User: The target is the 16S rRNA methyltransferase RsmD from an Oscillospiraceae bacterium: MLRIVSGSARGTKLVCPEGLSVRPTHDRVKEALFSMLNTKPVGAHVLDLFAGSGALGLEALSRGAEHAVFVDVAASSLSAARANAEKAHLSNRASFFQTDYVHFLENTEDRFDIIFMDPPYFEGFLLPALQIIAERKLLREDGLIYCETDASWNTPFSAPFSVIRDKKYGRARVLLLSEMSL
The starting design is a 67-residue minibinder: MTLYEQLKKMSDEEADEYYEKEGSSMDYQSQRTFGGLIGQIRLAIRRYGDDLKAEYDAKVERFYEAQ

Co-folded model of the target and the binder:
């Protein structure tokens, strides 16, 4: 069962779109992620680029983020994310876009302190997303990118991103990235 | 006509309509994969013309075979 773990909306149970597969390690990964982020969510502008139920972006809002943008190509994802934001009383700090991740990243005029990327595994979406983020300077100074993928994935990242954390949770591999200044 | 060739002829609005229509019968995970693939193809067309067409034609074929 998905729920908001901490912050102003702690304990809110989240609905999922039909067919969304929640990995067995999801709660461990989310708790570990937000422990690593510490106070970074406070005041942050956040992007949840493959939103699904909105679990990551909503957790960031509950922990004090200023605003979260939720992107997913599936209408049912955004219906769930909107309903969850309303249930958590976070809608006034949320924006929702039904579009593919490439279109969003190529056209957004926003910049972000935290970007969450939890795409479908094995489809090769992470590297193109990272390339656009770097080219368009979408990550703010001292910003962080969270990537989730399959444990077998080992494609190296190139500049300008540095890996701060690289950890496996069962069949999930999680990466926390920063961008080098200059 | 391949999906690559079809998307080359489409505006953004036409591609959105195509995604909604073609994806309406797909399950949730396939919808998200298909949407991302369309996004990648449109970027490849915009940046590289036909240079990556064969790669994406194969990727599209594999996607439909898995349906």
């Amino acid at each position: 069962m998905l729920r908001i773990v901490s912050g102003s909306a702690r304990g809110t149970k989240l609905v999922c779109p039909e067919g969304l597969s929640v990995r067995p390690t999801h709660d461990r990964v989310k708790e570990a992620l937000f422990s690593m982020l510490n106070t970074k969510p406070v005041g942050a502008h956040v992007l949840d680029l493959f939103a699904g139920s909105g679990a990551l972006g909503l957790e960031a809002l509950s922990r004090g983020a200023e605003h979260a943008v939720f992107v997913d190509v599936a209408a049912s994802s955004l219906s769930a994310a909107r309903a969850n934001a309303e249930k958590a009383h976070l809608s006034n700090r949320a924006s929702f876009f039904q579009t593919d991740y490439v279109h969003f990243l190529e056209n957004t005029e926003d910049r972000f302190d935290i970007i969450f990327m939890d795409p479908p595994y094995f489809e090769g979406f992470l590297l193109p997303a990272l390339q656009i983020i770097a080219e368009r300077k979408l990550l703010r100074e001292d910003g962080l990118i969270y990537c989730e993928t399959d444990a077998s994935w080992n494609t190296p990242f190139s500049a300008p991103f540095s890996v701060i954390r690289d950890k496996k949770y069962g069949r999930a591999r999680v990466l926390l990235l920063s961008e080098m200044s200059l | 006509m391949t999906l690559y060739e079809q998307l080359k002829k489409m505006s953004d609005e036409e591609a959105d309509e195509y995604y909604e229509k073609e994806g309406s019968s797909m399950d949730y995970q396939s919808q998200r994969t298909f949407g991302g693939l369309i996004g990648q193809i449109r970027l490849a067309i915009r940046r590289y013309g036909d240079d990556l067409k064969a790669e994406y034609d194969a990727k599209v074929e594999r996607f439909y075979e898995a349906q």
Where does it sit?

Expert: Its third helix lies across target loops carrying D72, V73 and F122 to F125, and reaches helices bearing Y101, V102, E106 and E135. Every structure and binding outcome here is predicted by computation, not measured.

User: What does R32Y do in the binder's third helix?

Expert: Predicted binding is greatly reduced. R32 forms a salt bridge with target D72, hydrogen-bonds to the F50 backbone and rests against V73. Tyrosine cannot supply that charge, and the mutant has no reliable placement.

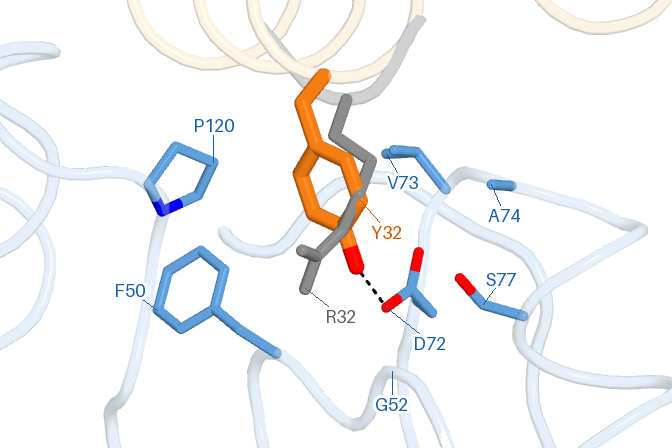
R32Y near target F50, D72 and V73, with the old side chain gray, the new one orange and target residues blue. Dashes in these pictures mark polar contacts in a single prediction; some don't hold up in repeat predictions, and the text doesn't count them.

User: And L43V, farther along that helix?

Expert: This mutant is expected to be a much weaker binder. L43 nestles against target V102, E106 and I132. Valine may be too short to reach them, though no dependable pose emerges to confirm that.

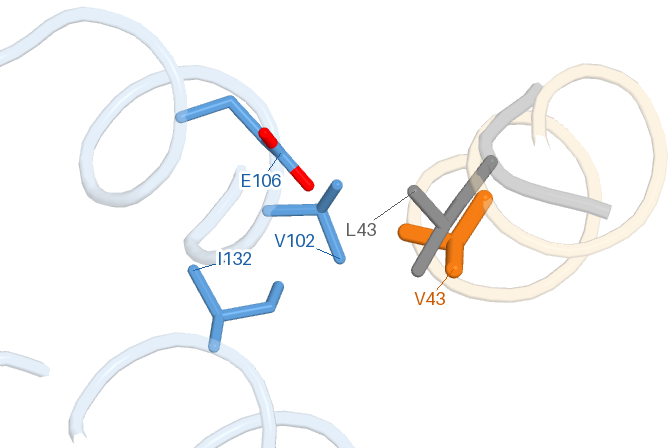
L43V beside target V102, E106 and I132.

User: What about R32L?

Expert: Predicted binding drops sharply. Leucine touches target P120 but gives up the links to D72, F50 and V73, suggesting that hydrophobic contact cannot replace arginine's polar bonds.

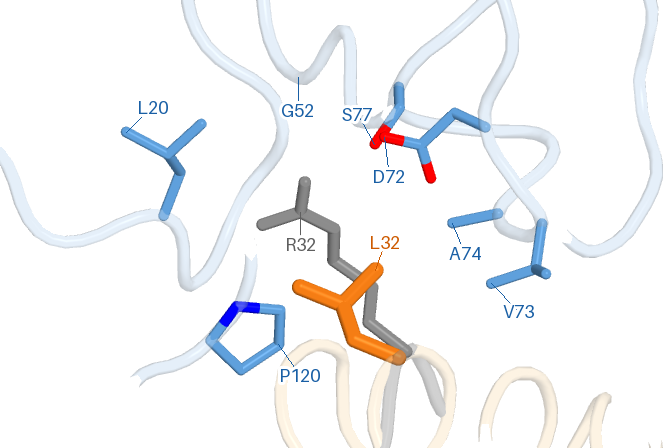
R32L with target D72, V73 and P120.

User: How does R32K fare?

Expert: Predicted binding is reduced. Lysine keeps the salt bridge with target D72 but loses F50 and V73. Elsewhere, binder D12 meets target H103, and binder Q40 loses its hydrogen bond to target Y101. Charge seems to be only part of arginine's contribution.

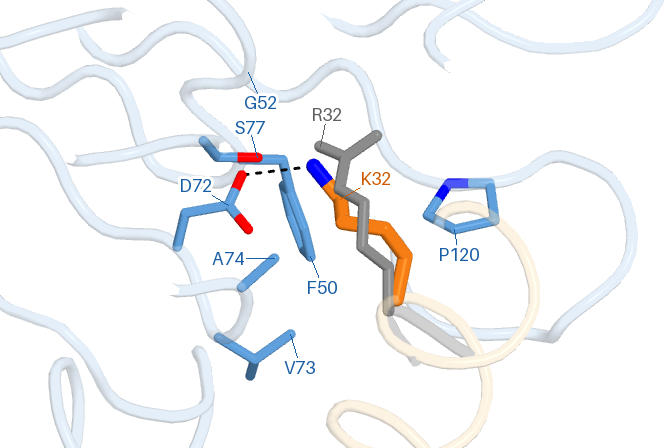
R32K with target F50, D72 and V73.

User: What happens with Q40M, also in the third helix?

Expert: Predicted binding is improved, making this the working design. Glutamine hydrogen-bonds to target Y101 and the G124 backbone and touches F125; methionine lies against Y101, F125 and P128, a patch that apparently suits a nonpolar chain. Binder T33 shifts from target E123 to F122, which binder L37 also reaches, and binder K59 gains a salt bridge with E123.

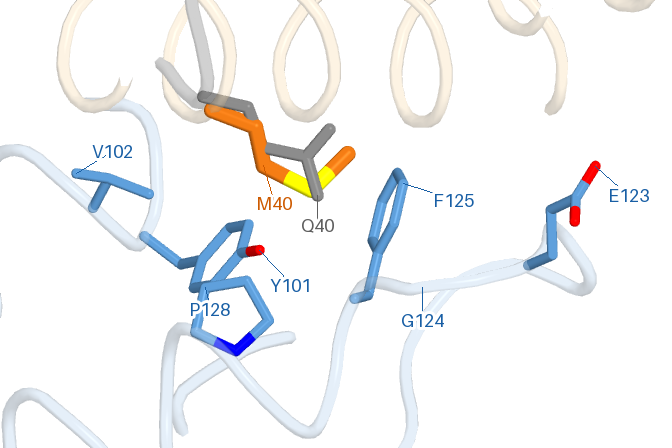
Q40M among target Y101, F125 and P128.

User: And R32N on that background?

Expert: A much weaker binder is expected, with no trustworthy pose. Asparagine is short and neutral, so it probably cannot replace arginine's pairing with target D72.

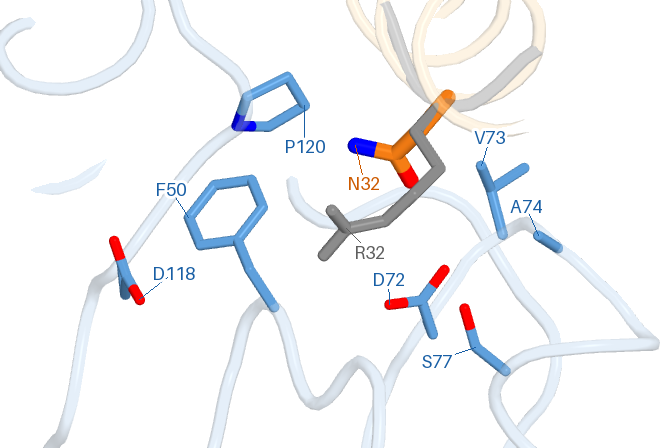
R32N overlaid on the earlier pose, near target F50 and D72.

User: What does G36Y do, midway along the third helix?

Expert: The mutant is expected to be a stronger binder, so G36Y joins Q40M in the working design. Glycine only grazes target Y101 and F125. Tyrosine fits against both, plus F50, V73, D100 and P120, and hydrogen-bonds to the V73 backbone, probably filling a vacant pocket. Binder M40 trades target P128 for G124.

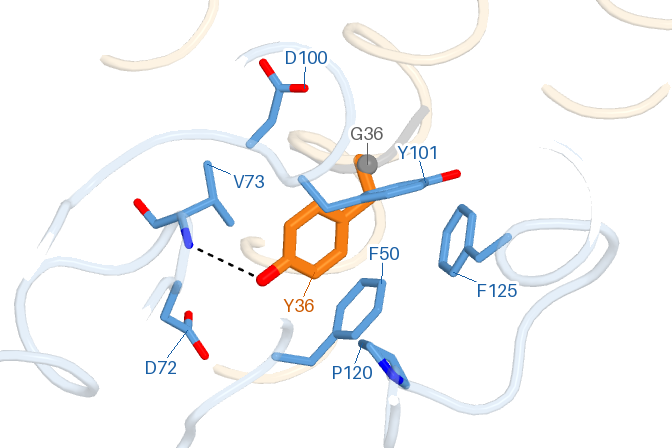
G36Y among target F50, V73, Y101 and F125.

User: And G39N, one turn on?

Expert: Predicted binding is greatly reduced. Glycine skims target D100 and V102, whereas asparagine presses against D100 and hydrogen-bonds to it. Binder M40 loses target Y101 and regains P128, so the added bulk may disturb neighboring packing.

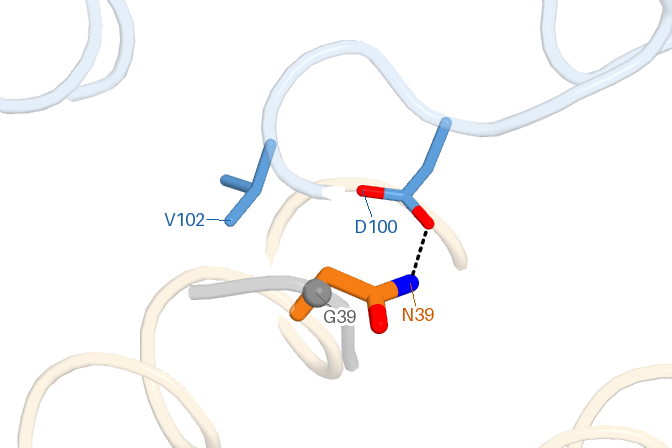
G39N beside target D100 and V102.

User: What about R47Y, late in the same helix?

Expert: It is expected to be a far weaker binder. Arginine's salt bridges with target E106 and E135 give way to a glancing contact with E106. Binder R46 also loses target E106, Y48 loses Q131 and M40 loses G124. This acidic patch appears to favor positive charge.

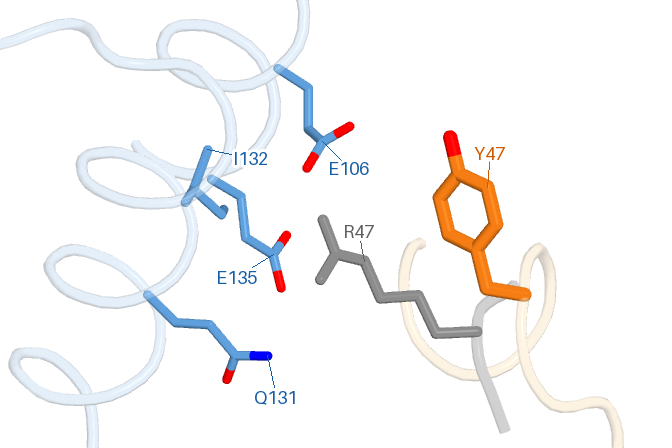
R47Y near target E106, Q131 and E135.

User: How does T33I/K59L fare, spanning the third and fourth helices?

Expert: Predicted binding improves, and both substitutions enter the working design. Isoleucine keeps threonine's contacts with target F122 and F125 and adds P120. Leucine exchanges lysine's salt bridge with target E123 for packing against F122 and E123. Better hydrophobic coverage may outweigh the polar bonds lost by binder Y36, R46 and Y48, but neither substitution can be credited alone.

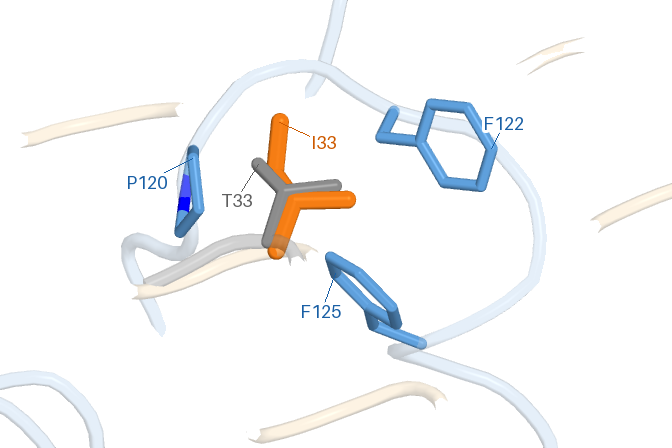
T33I beside target P120, F122 and F125.

User: What does Y19S do in the second helix?

Expert: Predicted binding falls steeply. Tyrosine leans on target V73, while serine makes no lasting contact, and binder L43 loses target E106. The ring probably helps bury V73.

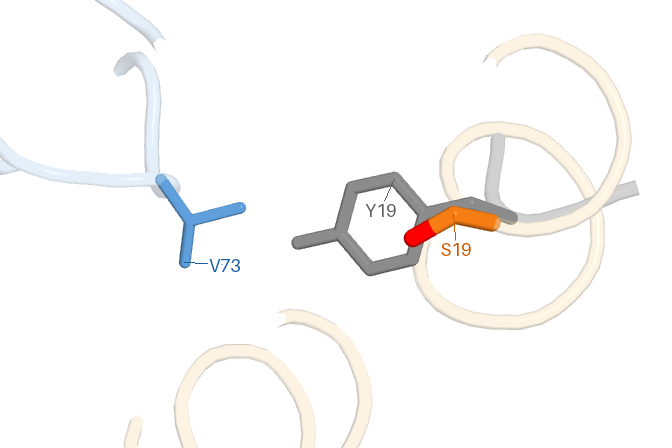
Y19S with target V73.

User: And R32E?

Expert: This mutant is expected to bind far more weakly. In the working design, R32 contacts target A74 and P120 as well as F50, D72 and V73. Glutamate is plausibly repelled by D72: the binder adopts a different pose, with E32 just brushing target G124 and L127.

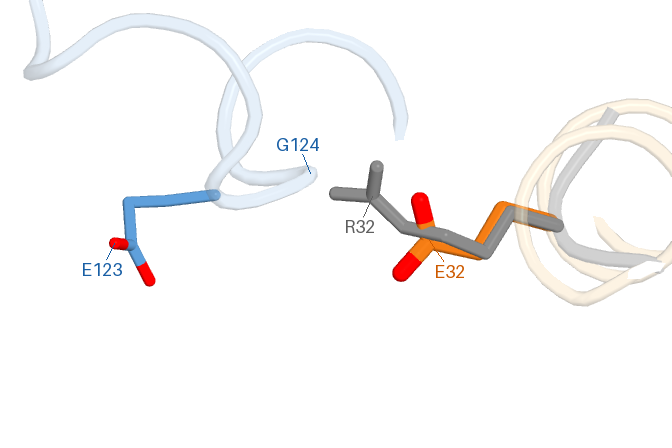
R32E near target E123 and G124, with the old binder overlaid on the new pose.

User: What about R32Y/L59A?

Expert: Predicted binding is greatly reduced, and placement is uncertain. The substitutions remove the arginine paired with target D72 and the leucine covering target F122 and E123. R32Y alone is damaging in the starting design, so it may suffice here; L59A's share is unknown.

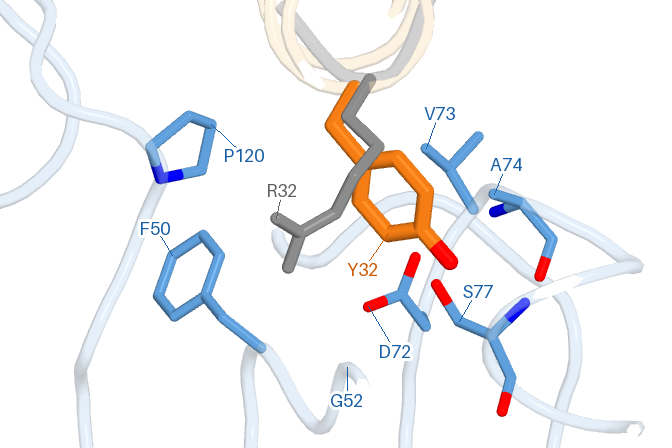
R32Y overlaid on the earlier pose, near target D72, V73 and P120.

User: How does Y28F fare, early in the third helix?

Expert: A much weaker binder is predicted. The ring still meets target P17, G19 and L20 and adds A74, but the hydrogen bond to S77 disappears. Binder R32 loses its bond to target F50, and binder R62 its salt bridge with target E123. The hydroxyl may help align the helix.

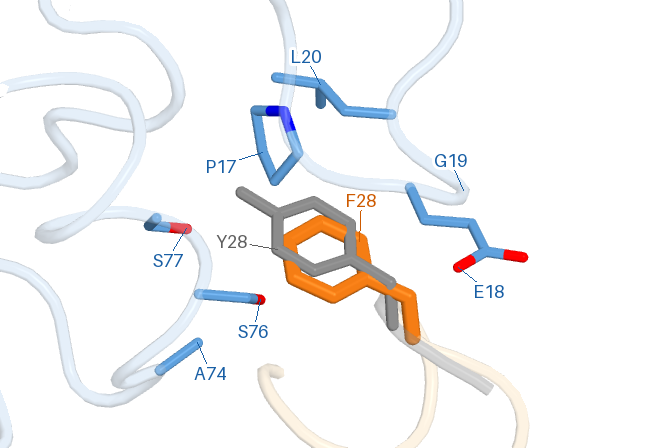
Y28F among target P17, L20 and S77.

User: And G35S, in the same helix?

Expert: Predicted binding is reduced. Glycine lightly touches target V73 and D100. Serine sits against V73, while binder Y19 loses that contact and binder R32 loses its bond to target F50, which suggests crowding.

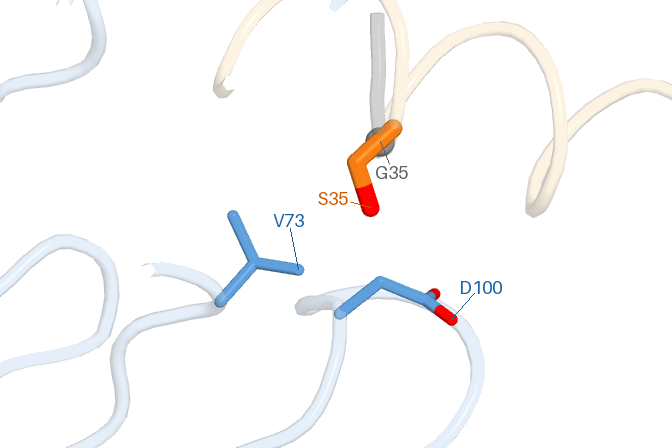
G35S beside target V73 and D100.

User: What happens with R32Y/L43H?

Expert: The mutant is expected to be a far weaker binder, without a credible pose. It loses the arginine facing target D72 and puts a polar ring where leucine meets target V102 and E106. Histidine's effect cannot be separated from that of R32Y.

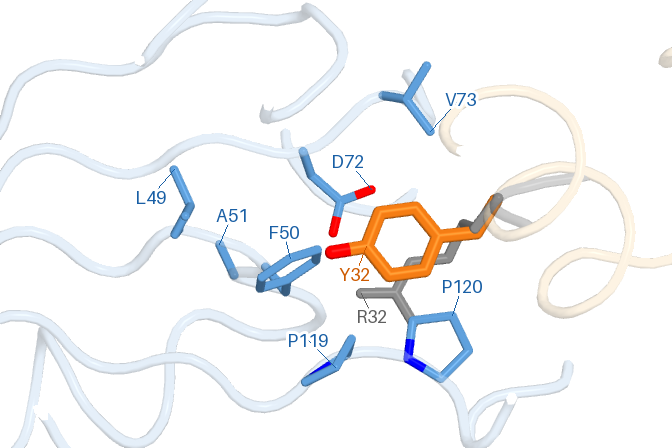
R32Y overlaid on the earlier pose, near target F50, D72 and P120.

User: And Q31E, in the third helix?

Expert: Predicted binding is sharply reduced. Glutamine only grazes target A74, and the mutant cannot be placed reliably, so the contacts do not explain the loss.

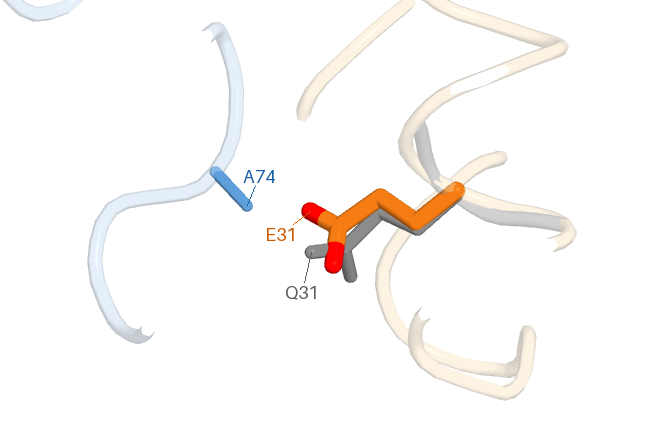
Q31E overlaid on the earlier pose, near target A74.

User: Which design is best overall?

Expert: Q40M/G36Y/T33I/K59L has a confidently modeled interface and is expected to be a much stronger binder than the start. Its sequence is: MTLYEQLKKMSDEEADEYYEKEGSSMDYQSQRIFGYLIGMIRLAIRRYGDDLKAEYDALVERFYEAQ

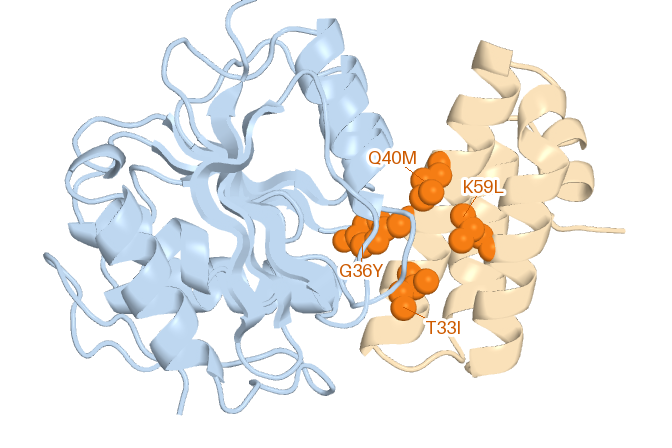
The final complex, with the target pale blue, the binder pale orange and side chains that differ from the start as orange spheres.

User: What does this target want from a binder?

Expert: The predictions favor a hydrophobic center held by specific polar contacts. Binder position 32 needs arginine for target D72 and the F50 backbone, position 28 a tyrosine for S77, and position 47 a positive chain for E106 and E135. Between them, aromatic Y36 and nonpolar M40 suit the target surface around Y101 and F125. Binder I33 and L59, favored as a pair, join L37 and F63 around target F122, while binder Y19 covers target V73 and binder L43 covers target V102.

The predictions argue against replacing binder R32, even with lysine, shrinking Y19 or L43, removing Y28's hydroxyl or R47's charge, placing glutamate at 31, or adding polar side chains at G35 and G39.